Researcher: The target is the arsenic metallochaperone ArsD family protein from Carnobacterium divergens: MINIVYYIHEDDRVIEESINFLAFQTINNSDYQKNYTILKNEKFKTSIKYINLKNIDVINKNIKELIKKEKNCLPMVTINDNLFCKKRILTIKELSKLLDIGFNIQEQEDF

The starting antibody Fv, numbered sequentially along each chain, is: VH: EVQLEESGPELVRPGTSVKISCKASGYTFTFYSIGWVKQRPGHGFEWIGDILPANGRTTNNEKFRGKAILTADTSSSTAYMQLSSLTSEDSAVYFCARNNRLFNMLDYWGQGTSVTVSS VL: DIVLTQAAFSNPVTLGASASISCRSSKSLLNSNGYAFVYWYLQKPGQSPQLLIYQALFRFSGAPDRFSGSGSGTDFTLRISRVEAEDVGVYYCAQGVQLPRTFGGGTKLEIK

Structure prediction before any mutation:
């Protein structure tokens, strides 16, 4: 079972407005994951952890040490508790390949 | 709760224009596009186009190019469709719907706006 | 344009029985990566459409679990187990694999 965790600074508005974040939020929905489990006979877990001064001490020790060692390391993504990437979240392509999810982004025309 | 509230019914004369509004609530307006769909008896549903409010870009059905102009106002969370040079063929119910672009699906629909073009 | 063909009426069913509604496409509804982009909508009398099924198989949030989708390539089916009186309406399939988006002509569910 794949477990994906996003670690995001609590006030990061740029990440929250991105299409890649919308993709993660869409699959972080319980109804979506229930359907996925029934149809694919597999499951995954997702979570978003918003980092602030009050909760940094309750985070996994390895993650806390990474944040203290490198001040601009957020956002970070772990997969099954292993660091996958820093300073970005997963792309739509990465999510699609990792979880076998069909996204279909429709191109928009200029007017 | 996601809601799309469309403007009220329109009774208009041929050759005029009409502008339909679609006010969105219950979600982040700029994350999703808004699609517009026409329904007439005998013609079923016809997709008109989508607009992405974040940048104003549209995707249009060529059948409606020149007939329908899509706009959006992010400050009021409202999308608009203007229909021009109205004829009796434009008499229909027009729906706005939220498009989840990740699955290209129209998930939540407005209540529909009836447009009647009478001579 | 992709044409979606539906019969105008379902076979009449009694309350509590199963119903099936078919949709046939003029072209494959699989994208280049093999994912189906087929949707099922219910329009109850006097109401706007409501999404029941997306991506051919996935039940949309709030859709009753008696609705299920199946199919492949060009042939898709909506199944309704234990039909209830409130299921009366017109069922539309739709595709999102190719522009323009297109809809089937609709199938009216009949209860005998």
């Amino acid at each position: 079972m794949i477990n994906i965790v996003y670690y995001i600074h609590e006030d990061d508005r740029v990440i929250e407005e991105s299409i890649n974040f919308l993709a993660f939020q869409t699959i972080n929905n319980s109804d979506y994951q229930k359907n996925y489990t029934i149809l694919k006979n597999e499951k995954f877990k997702t979570s978003i952890k918003y980092i602030n001064l009050k909760n940094i001490d309750v985070i996994n020790k390895n993650i806390k040490e990474l944040i203290k060692k490198e001040k601009n390391c957020l956002p970070m993504v772990t997969i099954n508790d292993n660091l996958f990437c820093k300073k970005r979240i997963l792309t739509i392509k990465e999510l699609s390949k990792l979880l076998d999810i069909g996204f279909n982004i429709q191109e928009q025309e200029d007017f | 709760e996601v809601q799309l509230e469309e403007s009220g019914p329109e009774l208009v004369r041929p050759g005029t224009s009409v502008k339909i509004s679609c006010k969105a609530s219950g979600y982040t307006f700029t994350f999703y596009s808004i699609g517009w769909v026409k329904q007439r008896p005998g013609h079923g549903f016809e997709w008109i186009g989508d607009i992405l409010p974040a940048n104003g870009r549209t995707t249009n059905n060529e059948k409606f190019r020149g007939k329908a102009i899509l706009t959006a106002d992010t400050s009021s969370s409202t999308a608009y469709m203007q229909l021009s040079s109205l004829t009796s063929e434009d008499s229909a119910v027009y729906f706005c719907a939220r498009n989840n672009r990740l699955f290209n699906m129209l998930d939540y629909w407005g209540q529909g706006t009836s447009v009647t073009v009478s001579s | 344009d992709i044409v979606l063909t539906q019969a105008a009426f379902s076979n009449p069913v009694t309350l509590g029985a199963s119903a099936s509604i078919s949709c046939r496409s003029s072209k494959s509804l699989l994208n280049s990566n093999g994912y189906a982009f087929v949707y099922w909508y219910l329009q109850k009398p006097g109401q706007s459409p409501q999404l029941l099924i997306y991506q051919a198989l996935f039940r949309f949030s709030g859709a009753p679990d008696r609705f299920s989708g199946s199919g492949s390539g060009t042939d898709f089916t909506l199944r309704i187990s234990r039909v209830e009186a409130e299921d009366v309406g017109v069922y539309y399939c739709a595709q999102g694999v190719q522009l323009p988006r297109t809809f089937g002509g609709g199938t009216k569910l009949e209860i005998k």

Modeller: All structures and effects on binding here come from computation, with nothing measured by experiment.

Researcher: What does VH L102N with VL N31S do?

Modeller: It comes out ahead in the prediction. In CDR-H3, the leucine lies against target I19, L22, A23, T26, F103 and I105. Asparagine gives up I19, T26 and I105, but hydrogen-bonds to the A23 backbone and keeps the main-chain bond with target N104. VL S31 loses a faint touch on target F103. New hydrogen bonds from VH N100, VH R101 and VL N33 may contribute. Both substitutions enter the running best.

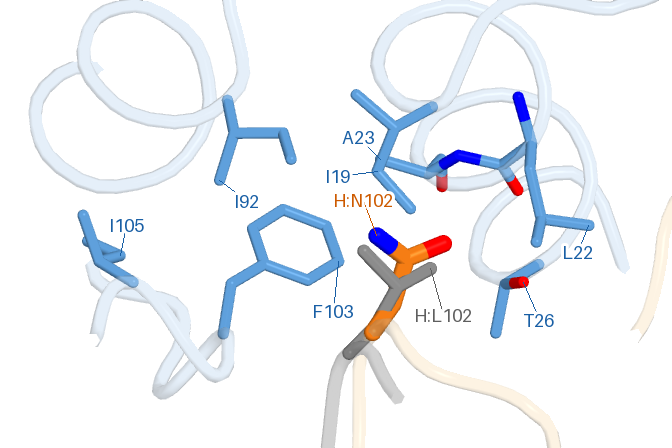
VH L102N near target I19, L22, A23, T26 and F103, with the old side chain gray, the new one orange and target residues blue. Only one of the repeated predictions is pictured each time, with dashes for its possible hydrogen bonds; the description keeps to bonds found in a majority of the models.

Researcher: And VH T59R with VL S31N?

Modeller: The prediction puts this mutant ahead. In CDR-H2, threonine has no lasting contact, whereas arginine forms salt bridges with target E107 and D110 and rests against F111. Better contact with the target's tail may explain the gain, though VL N31 also returns and VL N33 and Y35 lose hydrogen bonds. The running best now differs from the start by VH T59R/L102N.

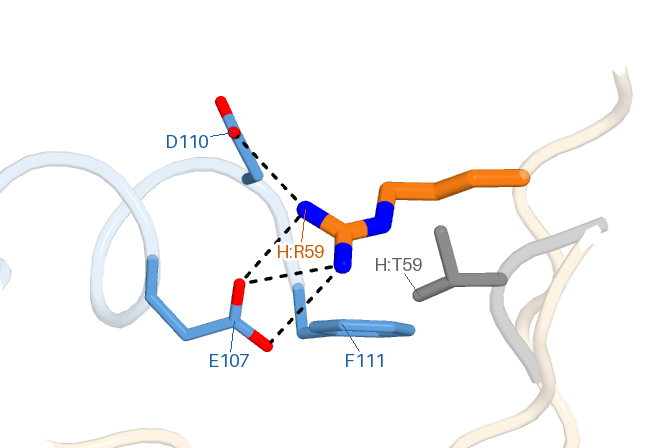
VH T59R with target E107, D110 and F111.

Researcher: What about VH S33T/F103Y?

Modeller: That falls far behind in the prediction. Position 33, in CDR-H1, meets target F111 with either side chain. In CDR-H3, tyrosine retains target T26, Y32 and F103 but loses I101. Its hydroxyl may fit poorly in this largely nonpolar site, although the threonine could share the blame.

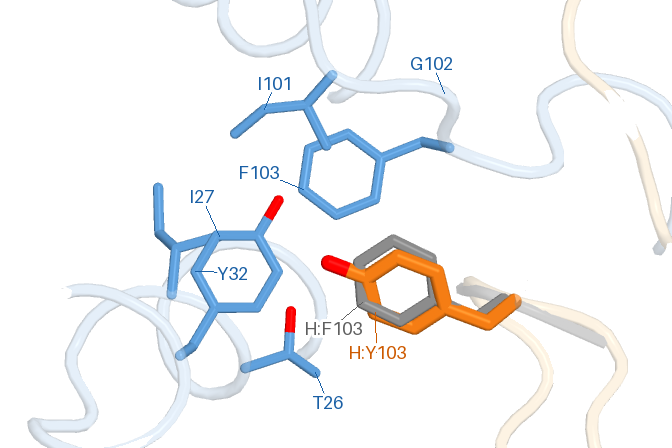
VH F103Y among target T26, Y32, I101 and F103.

Researcher: How does VL F58N/S61K fare?

Modeller: It comes out far behind, with no reliable binding arrangement predicted. In the running best, these CDR-L2 residues face a target helix: F58 lies across Y32, N35 and L39, and S61 hydrogen-bonds to D31. Losing the ring's broad surface could be costly, and lysine may be too long to replace serine, despite the acid nearby.

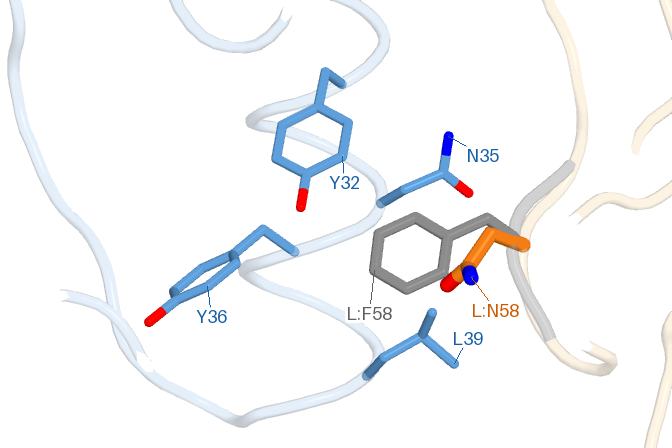
VL F58N, laid onto the earlier design's pose, beside target Y32, N35, Y36 and L39.

Researcher: What happens with VH R57L and VL Y54L?

Modeller: The pair lands behind in the prediction. VH R57, in CDR-H2, lies along target F111 and hydrogen-bonds to its backbone. Leucine has no side-chain donor and only grazes it. In the VL framework, leucine loses the tyrosine's contact with target Y32. VH R59's salt bridges also disappear, so either end of the interface could be responsible.

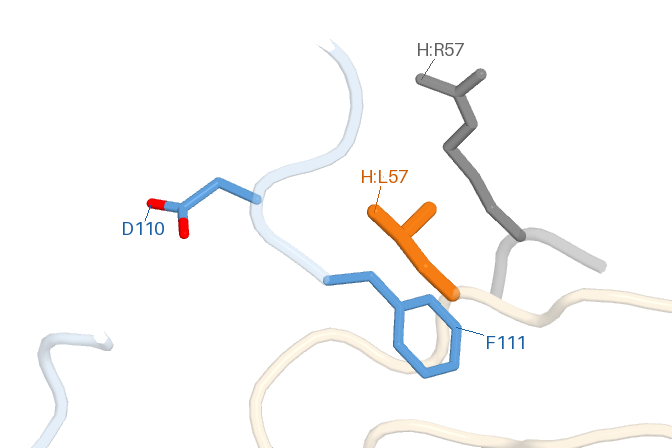
VH R57L near target D110 and F111.

Researcher: And VL Q55V alone?

Modeller: Far behind in the prediction, and the complex has no dependable placement. This CDR-L2 glutamine hydrogen-bonds to the backbone of target G102. Glycine leaves its backbone accessible to a polar partner, and valine is shorter and cannot make that bond, which probably explains the loss.

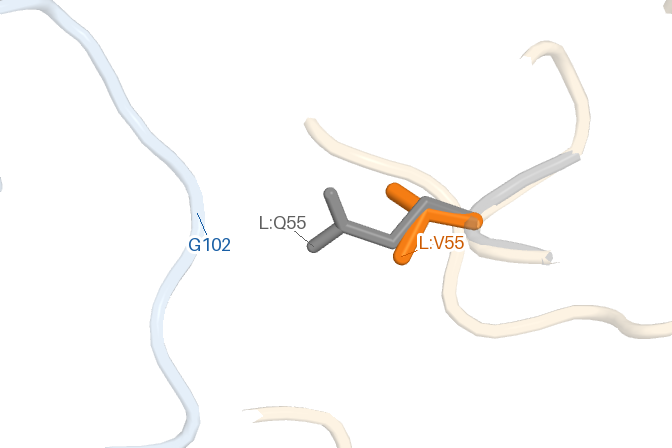
VL Q55V, laid onto the earlier design's pose, beside target G102.

Researcher: What comes of VH N55M with VL Y35G?

Modeller: The prediction places it behind. VL Y35, in CDR-L1, hydrogen-bonds to target D100 and covers I101 and G102, while glycine only brushes G102. In CDR-H2, methionine loses the asparagine's marginal contact with target F111. Uncovering the target loop seems the likelier cost, despite new contacts from VL N31 and N33.

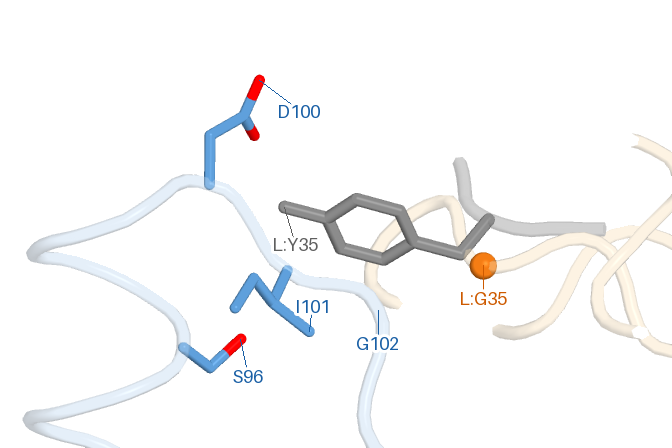
VL Y35G with target S96, D100, I101 and G102.

Researcher: What about VH R101N/F103K, both in CDR-H3?

Modeller: This mutant trails far behind in the prediction, and its position on the target is uncertain. The arginine reaches target I19 and E107 and bonds through its backbone to N104. Asparagine has much less reach, and lysine would put a charge where the phenylalanine meets target T26, Y32, I101 and F103. Either could disrupt the fit, so the running best stands.

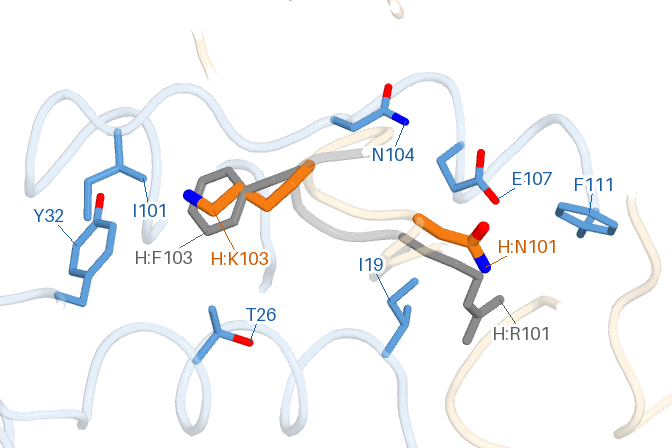
VH R101N/F103K, laid onto the earlier design's pose, among target I19, T26, Y32, I101, N104 and E107.

Researcher: And VH N102P?

Modeller: It comes out far ahead in the prediction. Like asparagine, proline touches target L22, A23 and F103 and keeps the main-chain bond with N104, presumably through its carbonyl, since it has no backbone NH. The unchanged contacts do not explain the gain. Proline may hold CDR-H3 in a suitable shape while offering a compact nonpolar surface. The running best now carries VH T59R/L102P.

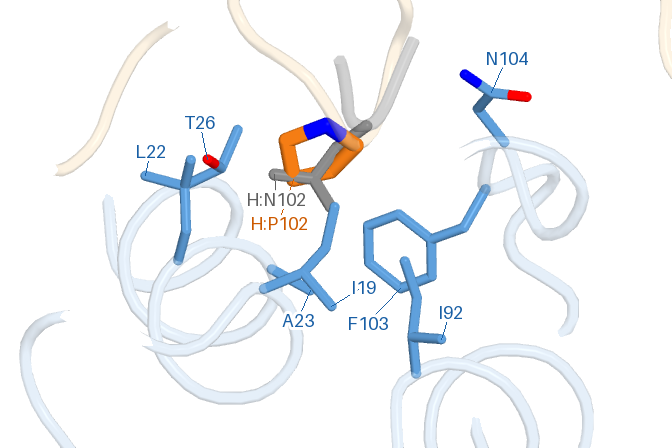
VH N102P beside target L22, A23, F103 and N104.

Researcher: How does VL Y54W/L99E do?

Modeller: In the prediction it drops far behind. Tryptophan still meets target Y32, and position 99 in CDR-L3 has no persistent contact before or after. However, VH F103 loses target Y32, VH N104 loses target N104, and VL S61 lies less closely against D31. The larger ring may displace its neighbours, or the added charge may be unwelcome near the acidic tail.

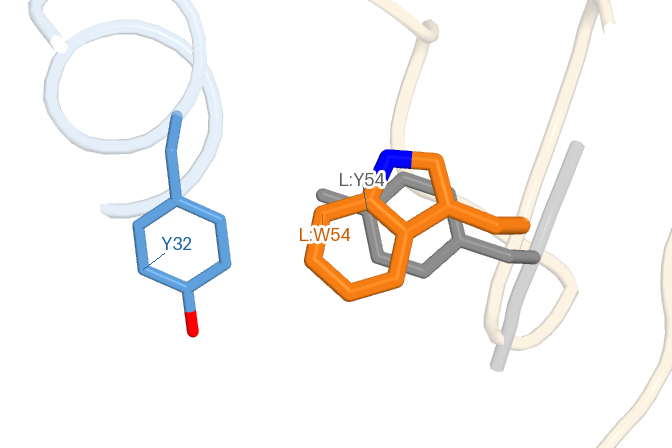
VL Y54W against target Y32.

Researcher: What about VL Y35H/L57F?

Modeller: It comes out about level in the prediction. Histidine loses the hydrogen bond to target D100 but still covers I101 and G102. In CDR-L2, phenylalanine meets target L39 just as leucine does. Compared with the glycine mutant, this suggests that a ring at VL 35 matters more than that bond. Neither substitution is kept.

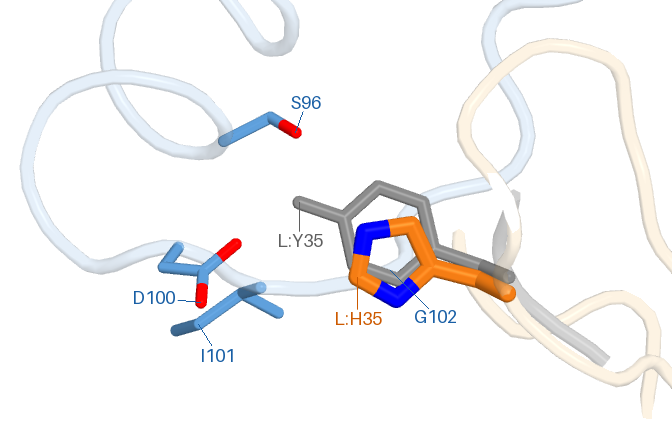
VL Y35H with target S96, D100, I101 and G102.

Researcher: And VH R59I/F103Y?

Modeller: The prediction leaves it far behind. Isoleucine gives up the salt bridge with target D110, keeps F111 and adds Q106. Tyrosine hydrogen-bonds to the target A23 backbone but loses Y32 and I101. Both mutants with this tyrosine lose I101 and fare badly, which casts suspicion on the hydroxyl, though neither isolates it.

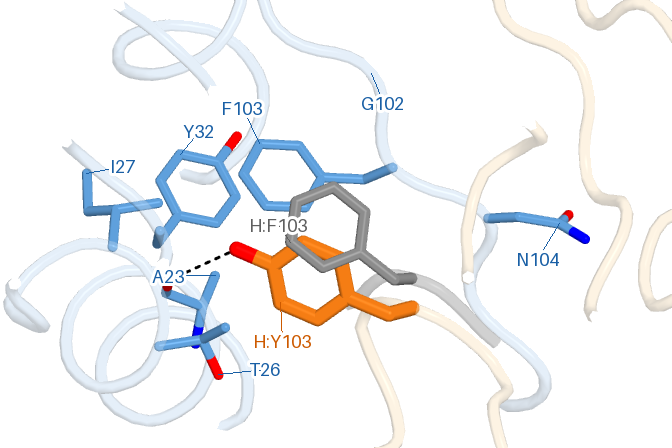
VH F103Y among target A23, T26, Y32 and F103.

Researcher: What does VH R59V do by itself?

Modeller: It finishes roughly even in the prediction. Valine forms no salt bridge but still lies against target D110 and F111. The charge therefore seems dispensable in this background, with nonpolar contact perhaps sufficient. That also points towards the tyrosine as the previous mutant's problem. The running best keeps arginine.

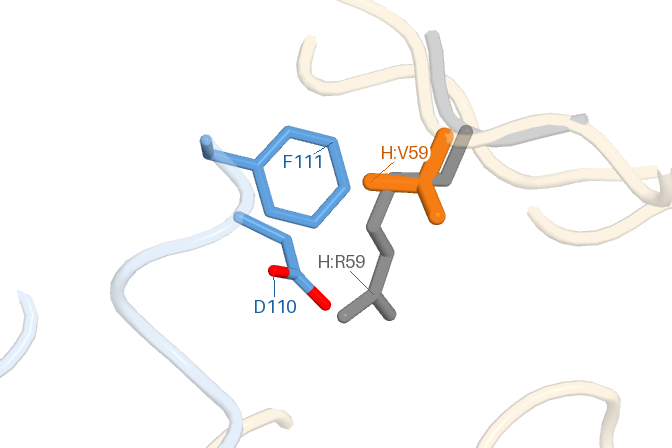
VH R59V with target D110 and F111.

Researcher: What about VH N104Y?

Modeller: That ends up far behind in the prediction. The CDR-H3 asparagine sits against target N104. Tyrosine keeps that contact and adds target E107, but VL Q55 no longer nestles against target G102. The bulky ring may shift the target loop, outweighing the added contact.

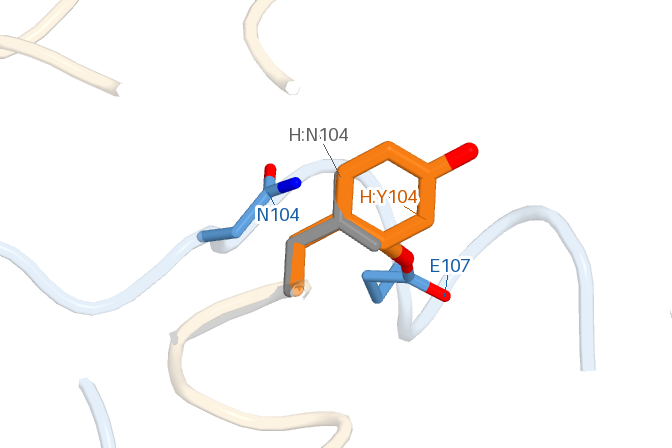
VH N104Y beside target N104 and E107.

Researcher: And VH N104M with VL F37Y?

Modeller: This pair sits far behind in the prediction. Both positions still touch target N104, and the new CDR-L1 hydroxyl hydrogen-bonds to the backbone of target G102, F103 and N104. Yet VL Y35 trades its bond to target D100 for one to K40, and VL Q55 again loosens against G102. The larger residue at VH 104 may be the shared problem, though VL F37Y could contribute.

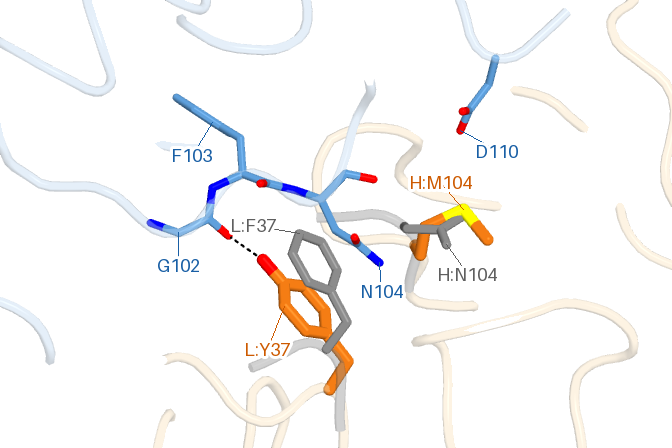
VH N104M and VL F37Y around target G102, F103 and N104.

Researcher: How about VH Y32F?

Modeller: The prediction shows essentially a tie. Either ring in CDR-H1 rests on target L22, so the hydroxyl appears unnecessary. VH S33 loses its contact with target F111 at no evident cost. The substitution is not kept.

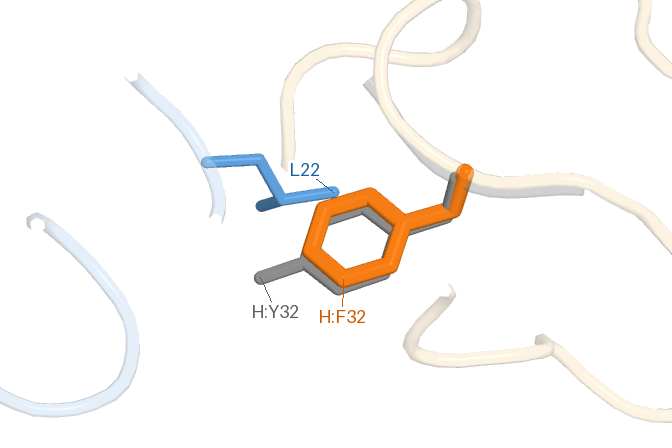
VH Y32F against target L22.

Researcher: Which design is best overall?

Modeller: The one with VH T59R/L102P, which comes out far ahead of the start in the prediction and has a confidently modelled interface: VH: EVQLEESGPELVRPGTSVKISCKASGYTFTFYSIGWVKQRPGHGFEWIGDILPANGRTRNNEKFRGKAILTADTSSSTAYMQLSSLTSEDSAVYFCARNNRPFNMLDYWGQGTSVTVSS VL: DIVLTQAAFSNPVTLGASASISCRSSKSLLNSNGYAFVYWYLQKPGQSPQLLIYQALFRFSGAPDRFSGSGSGTDFTLRISRVEAEDVGVYYCAQGVQLPRTFGGGTKLEIK

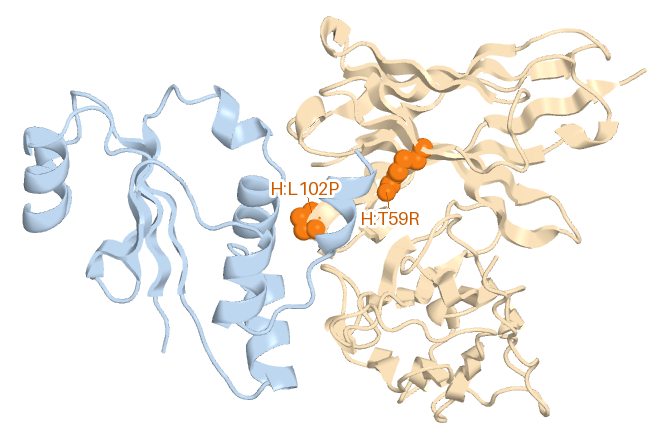
The whole final complex, with the target pale blue, the binder pale orange and the side chains that differ from the start as orange spheres.

Researcher: What does this target want from a binder?

Modeller: The predictions favor a closely fitted CDR-H3 between the target's helices and its D100 to N104 loop. That means proline at VH 102 against target L22, A23 and F103, phenylalanine at VH 103 against target T26, Y32, I101 and F103, and a small asparagine at VH 104. Alongside, they favor a hydrogen-bonding glutamine at VL 55 for the target G102 backbone and a ring at VL 35 over target I101 and G102.

On less direct evidence, they favor keeping VL Y54, F58 and S61 along the target helix from D31 to L39, VH R101 by target I19, and VH R57 on target F111. There is latitude for arginine or valine at VH 59, and tyrosine or phenylalanine at VH 32.

They disfavor valine at VL 55 and extra bulk at VH 104, and probably a hydroxyl or charge at VH 103. Added hydrogen bonds or contacts bring no predicted benefit in mutants that also disturb the fit around the target loop.